User: What is this starting design, and how does it sit on its target?

The target, a carrier domain-containing protein from Ereboglobus: MSPQQPDTNPSEKLSRYEPEVREAYARYCETGDVDAVQIVIIAMVREHLPKPSDAPITDEQKLVEDLGYDSLAVAEVVFAIEDTFGLRIETSEIMQISTVGSLKEFIAKKLGPKNE

The starting nanobody, numbered sequentially: QVQLQESGGGLVQPGGSLRLSCAASGFTYSDVTMGWFRQAPGKEREFVAASTWDGSRTNYADSVKGRFTISTDNAKNTVYLQMNSLNSGDTAVYYCAAMAVYRDSGGTPRFADYWGQGTQVTVSS

Co-folded model of the target and the binder:
């Protein structure tokens, strides 16, 4: 019996995402590839849209005004990010995030300059 | 002031049930989500369940789907978590949270969160 890979546990928070997203997360975990984090963030933003949509998500879109995020969607995406990346995001920091691009930039800053 | 107080925690045998309550007061926001989170010793805080205040939208962590049910009673300003088929992995401090999106005086969306003190749930054989 081969050793099990803990990051593929069925209770893993990314199990519902497409293989490309899971591969990007694994790449981040292994190499600190911050560009891979952006792929994961976009997937999470789409996953938590209050009204599901296949439309492209762009950095300029505002989470509340353009994507229709309500309090549940904001809470869901924030906690999914905290859980997935092992972060704590304070309320004062959330107040500074308005667009998809600012969210991606904020998370990249929280994770710091690559695996150092 | 928003205040949240959990109750209903305790010691329960595997397979048992508990119902947690969270009394909420001081709400002035129109877009509010109530949630339950948990933290086991040595682990990070984990999302369990959430519901919009009117109950129209809910979400559950995969680990609790089918076993836990979140509900709201707006007349009593209370949110509940019914926990069935409990196992040792459910042992944790459970926190009630209120999460709101509101607009400041300039019309900008803002986020606020409020947390209770937590209630201990222990599942032991």
């Amino acid at each position: 019996m081969s050793p099990q890979q803990p990051d593929t546990n069925p209770s893993e928070k990314l199990s519902r995402y497409e293989p490309e997203v899971r591969e990007a997360y694994a790449r981040y975990c292994e190499t600190g590839d911050v560009d891979a984090v952006q792929i994961v963030i976009i997937a999470m933003v789409r996953e938590h849209l209050p009204k599901p949509s296949d439309a492209p998500i762009t950095d300029e879109q505002k989470l509340v005004e353009d994507l229709g995020y309500d309090s549940l969607a904001v809470a869901e995406v924030v906690f999914a990010i905290e859980d997935t990346f092992g972060l704590r995001i304070e309320t004062s920091e959330i107040m500074q995030i308005s667009t998809v691009g600012s969210l991606k930039e904020f998370i990249a800053k929280k994770l710091g300059p690559k695996n150092e | 002031q928003v205040q949240l107080q959990e109750s209903g925690g305790g010691l329960v045998q595997p397979g048992g049930s508990l119902r947690l309550s969270c009394a909420a007061s001081g709400f002035t926001y129109s877009d509010v989500t109530m949630g339950w989170f948990r933290q086991a010793p040595g682990k990070e805080r984990e999302f369990v369940a959430a519901s919009t205040w009117d109950g129209s939208r809910t979400n559950y962590a995969d680990s609790v789907k089918g076993r836990f049910t979140i509900s709201t009673d707006n007349a009593k300003n209370t949110v509940y978590l019914q926990m069935n088929s409990l196992n040792s992995g459910d042992t944790a401090v459970y926190y009630c949270a209120a999460m709101a999106v509101y607009r400041d005086s300039g019309g900008t969306p803002r986020f606020a969160d409020y947390w209770g003190q937590g209630t201990q749930v222990t599942v032991s054989s």

Reply: Every structure and binding outcome here is computed, not measured. The binder's CDR1 and CDR2 meet target D70, S71, L72 and E76. CDR3 lies across target V64, V74, I94 and neighbours, while framework F37 and W115 touch target F79.

User: Binder D31 hydrogen-bonds to target S71 near D70, and R110 to target M95's backbone. Verdict on D31Q with R110L?

Reply: Strongly detrimental in the prediction. No reliable pose emerges. Losing either hydrogen bond could be responsible.

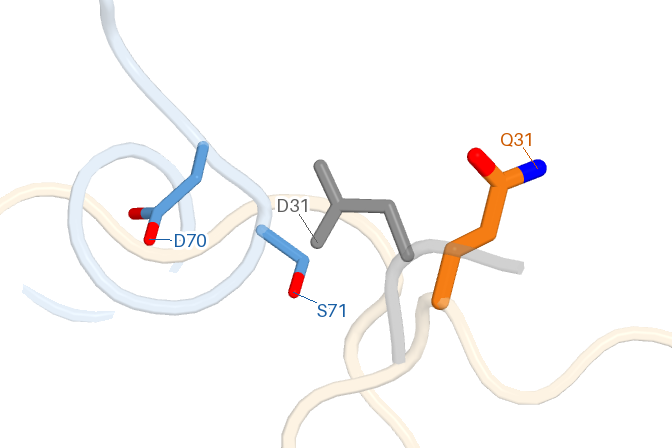
D31Q beside target D70 and S71, overlaid on the earlier pose, with the old side chain gray, the new orange and the target blue. Only one of the repeated predictions is pictured each time, with dashes for its possible hydrogen bonds; some don't hold up in repeat predictions, and the text doesn't count them.

User: Binder V101 rests against target S71. How does V101I affect the favourability of binding?

Reply: It is predicted to go up. I101 also reaches target V64 and D70, so its extra carbon probably fills spare room. Binder F111 gains target L63 and I97, though R110 loses its hydrogen bond. This becomes the template, the best design so far.

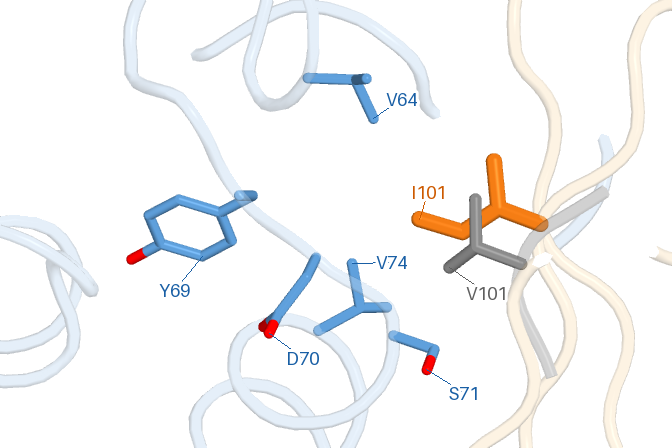
V101I among target V64, D70, S71 and V74.

User: Binder R57 pairs with target D70 and touches L72, while P109 lies against target V64 and E65. What happens with R57I and P109R?

Reply: Predicted binding falls sharply. The nanobody docks differently, with I57 at target E90 and R109 pairing with target E82 and D83. Moving a positive charge may favour another acidic patch. The template stays.

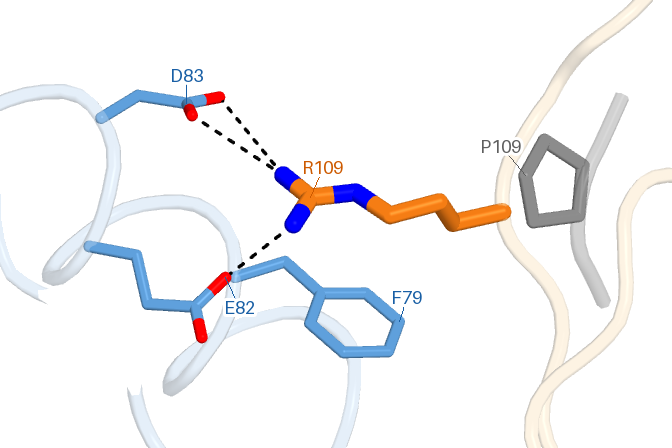
P109R near target F79, E82 and D83, with the old binder overlaid on the new pose.

User: Binder T33 touches and hydrogen-bonds to target S71 and L72, and R103 pairs with target E65. Would T33H with R103K tighten or loosen the grip?

Reply: Loosen it greatly, the prediction says, leaving no dependable pose. Lysine keeps the charge, so the bulky histidine is my suspect, though neither replacement is tested alone.

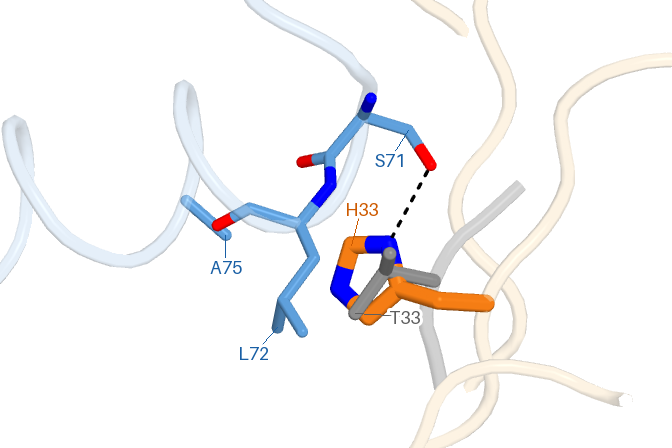
T33H beside target S71, L72 and A75.

User: Binder P109 touches target V64 and E65, and D113 hydrogen-bonds to target T91. What is the impact of P109Y with D113L?

Reply: Predicted binding strength increases, making this the template. Y109 keeps the same partners, L113 meets target F79 and I94, and binder R110 regains its hydrogen bond. Leucine plausibly suits that greasy surface better than a charge, but tyrosine may contribute too.

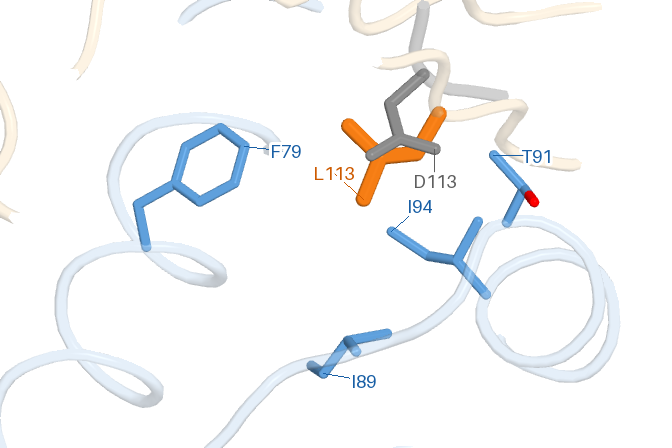
D113L among target F79, I89, T91 and I94.

User: Binder A112 only grazes target I94. Is A112R worth synthesizing for tighter binding?

Reply: Probably not, as predicted binding looks unchanged. R112 leans on target M95, apparently adding little, and is not kept.

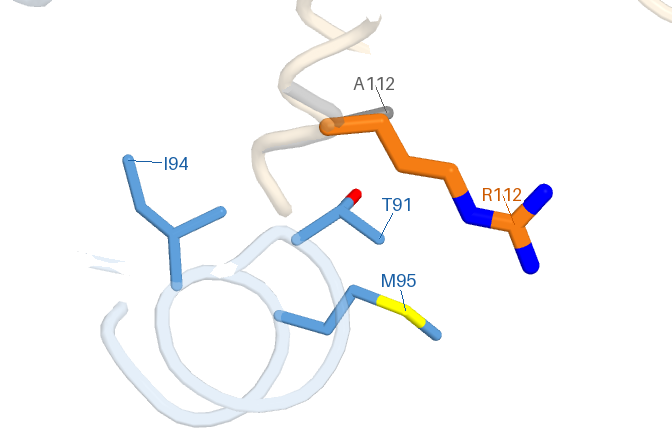
A112R near target T91, I94 and M95.

User: Binder R57 pairs with target D70, and F111 nestles among target L63, V64, V74, I94 and I97. Verdict on R57Q with F111H?

Reply: Predicted to be highly detrimental, with no convincing pose. The pair removes a salt bridge and puts a polar ring in a hydrophobic pocket. Either could hurt.

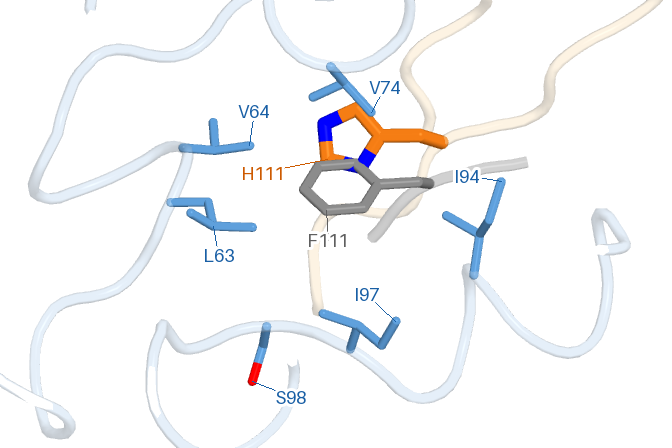
F111H among target L63, V64, V74, I94 and I97.

User: Binder T52 touches target L72, and Y102 brushes target M95. How do T52I and Y102F affect binding?

Reply: It is essentially unaffected in the model. I52 adds target D70 and F102 settles against M95, but these contacts seem peripheral. Neither is carried forward.

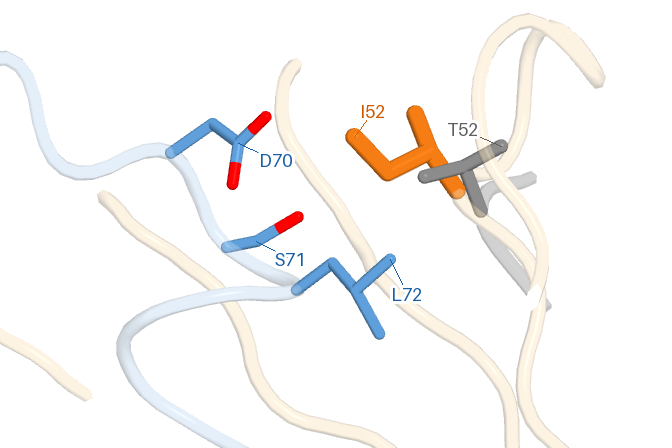
T52I beside target D70, S71 and L72.

User: Suppose this round introduces T33D alone, where the binder's threonine bonds to target S71 and L72. What happens?

Reply: Predicted binding drops steeply. The pose shifts: D33 keeps only a hydrogen bond to target S71, binder D31 loses that serine, and binder R45 pairs with target D83. A carboxylate probably cannot copy threonine's snug fit and bonding to the backbone.

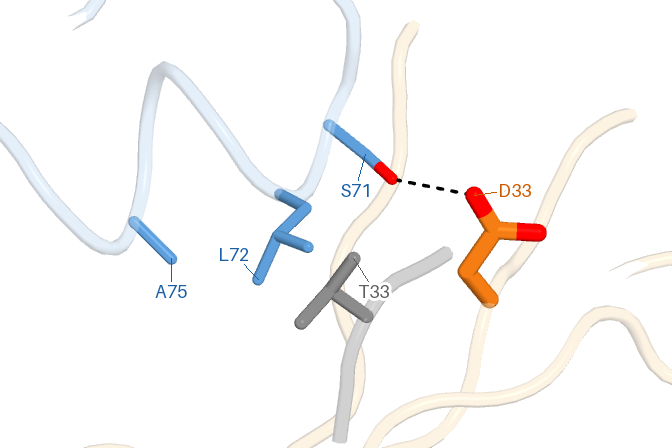
T33D beside target S71, L72 and A75.

User: Binder Y114 has no lasting target contact. Would Y114N tighten or loosen the grip?

Reply: Likely neither, by the prediction. N114 just skims target T91, suggesting this position lies outside the working interface. The template stands.

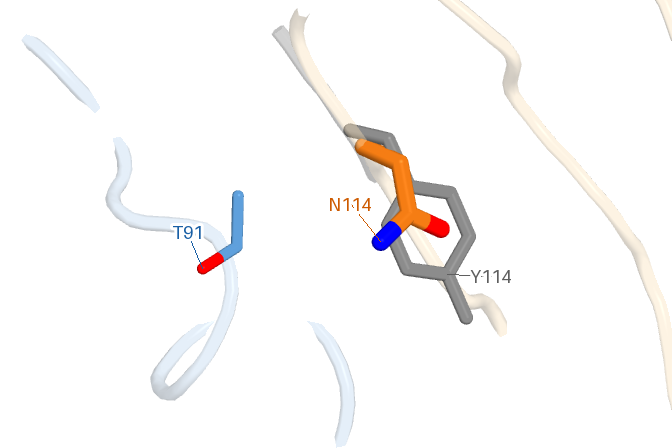
Y114N near target T91.

User: Binder I101 touches target V64, D70 and S71, and Y102 grazes target M95. What is the impact of I101V with Y102F?

Reply: Predicted strength holds about level, so the template stays. V101 retains only S71, F102 rests on M95, and binder E44 pairs with target R88. These gains may compensate, or isoleucine may matter less in this template.

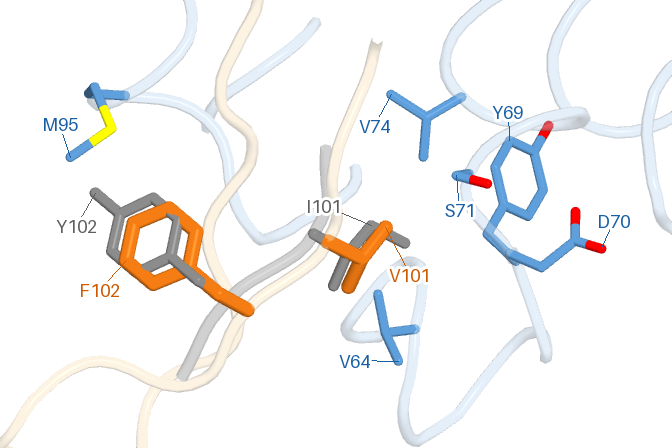
I101V and Y102F with target V64, D70, S71, V74 and M95.

User: Binder Y102 skims target M95, while F111 fills the pocket around target V74 and I94. Is Y102R with F111R worth making?

Reply: No, it is predicted to bind far worse, without a credible pose. Burying a charge at 111 is the likeliest cause, although R102 could share the blame.

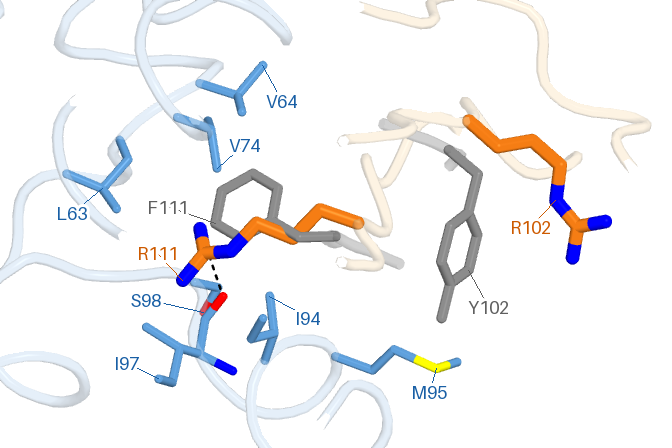
F111R and Y102R with target L63, V64, V74, I94, M95 and I97.

User: Binder T33 bonds to target S71 and L72, and R110 to target M95's backbone. Verdict on T33V with R110Y?

Reply: Very detrimental, as modelled. V33 still touches both partners but makes no hydrogen bonds, and Y110 merely brushes target M95 and I97. Valine has threonine's shape without its hydroxyl, hinting that shape is not enough, though the lost bond at 110 confounds this.

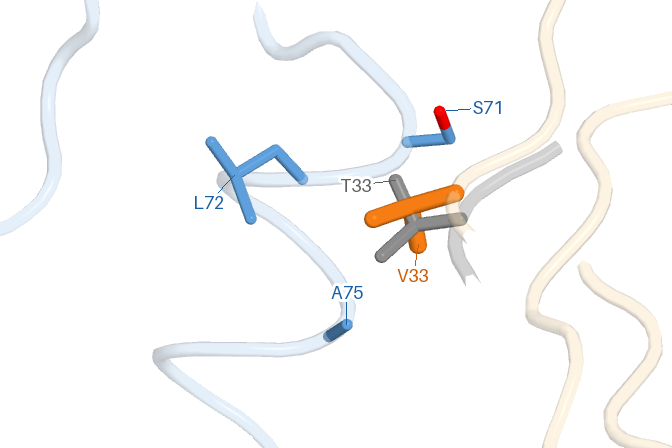
T33V beside target S71, L72 and A75.

User: Binder A50 hardly reaches target L72, and F111 occupies the hydrophobic pocket. How do A50L and F111P affect binding?

Reply: Its predicted favourability rises, giving a new template. L50 presses on target L72 and A75. P111 keeps only target I94, but binder I101 trades target D70 for V74, Y109 bonds through its backbone to target E65, and R110 lies against target M95. Leucine may fill a gap while proline lets the loop resettle, but their shares cannot be separated.

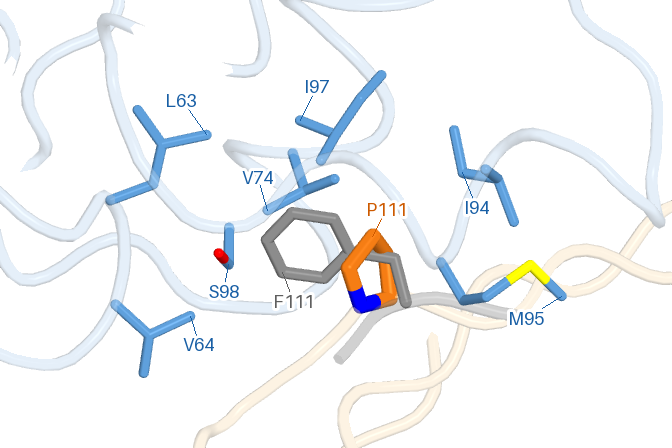
F111P among target L63, V64, V74, I94, M95 and I97.

User: Binder R110 touches and hydrogen-bonds to target M95, and A112 grazes target I94. What happens with R110H and A112P?

Reply: Expected binding decreases greatly. H110 keeps both interactions and P112 touches M95, while binder M99 loses target F79 and I101 loses target V74. The contacts hardly explain so large a fall, though consecutive prolines may strain the loop.

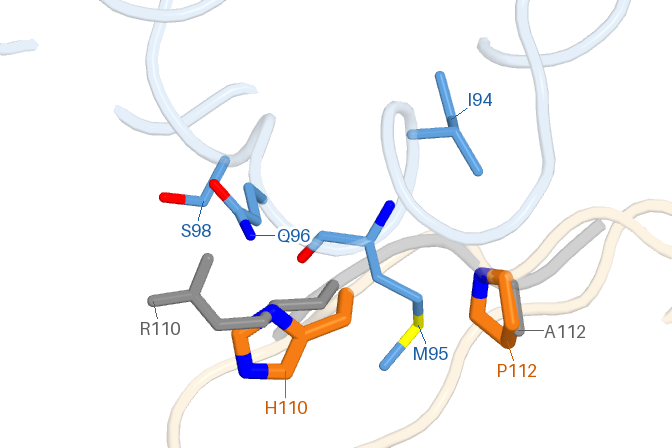
R110H and A112P near target I94, M95, Q96 and S98.

User: Binder D31 hydrogen-bonds to target S71, and L113 lies on target F79 and I94. Would D31I with L113V tighten or loosen the grip?

Reply: Loosen it markedly, in the prediction, and no trustworthy pose remains. Isoleucine's side chain cannot hydrogen-bond, and valine may be too short to span that surface.

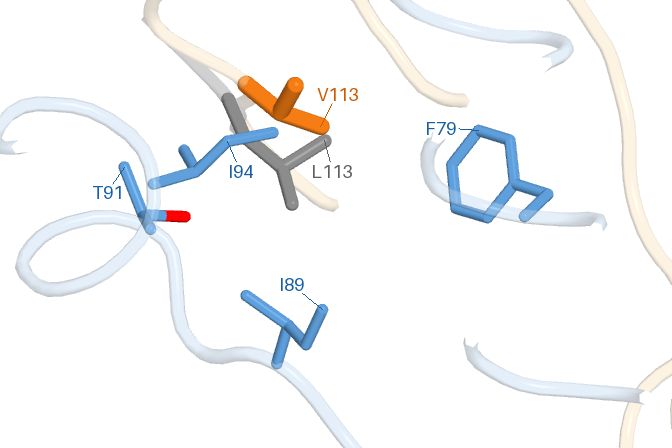
L113V among target F79, I89, T91 and I94.

User: Which design is best overall, and what does this target want?

Reply: The best carries A50L, V101I, P109Y, F111P and D113L, and is predicted to bind far better than the start, with a confidently modelled interface.

Its sequence: QVQLQESGGGLVQPGGSLRLSCAASGFTYSDVTMGWFRQAPGKEREFVALSTWDGSRTNYADSVKGRFTISTDNAKNTVYLQMNSLNSGDTAVYYCAAMAIYRDSGGTYRPALYWGQGTQVTVSS

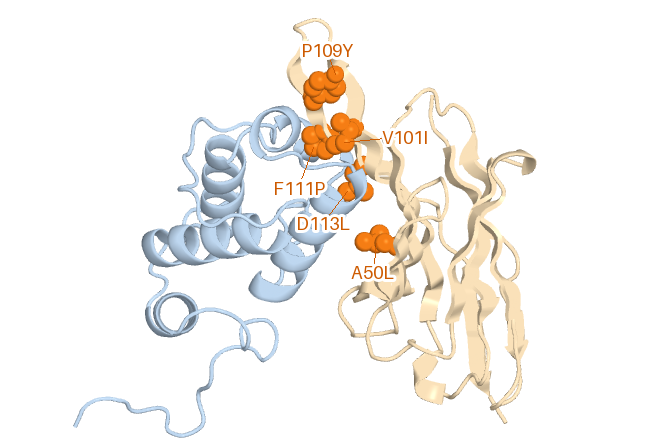
The final complex, with the target pale blue, the binder pale orange and changed side chains as orange spheres.

The predictions favour small hydrogen-bonding side chains at target S71 and L72, supplied by binder T33 and D31. They also favour keeping binder R57 against target D70 and R110 against target M95's backbone. Only T33 has a single replacement to support its role, so the others are less certain.

Beside these anchors, they favour nonpolar coverage: binder L50 on target L72 and A75, I101 and Y109 around target V64, and M99, P111 and L113 across target V74, F79 and I94. Position 111 need not be aromatic, but designs with histidine or arginine there fare badly. Avoid those, and avoid charge, bulk or loss of the hydroxyl at 33. Extra contacts at binder 52, 102, 112 and 114 bring no predicted gain.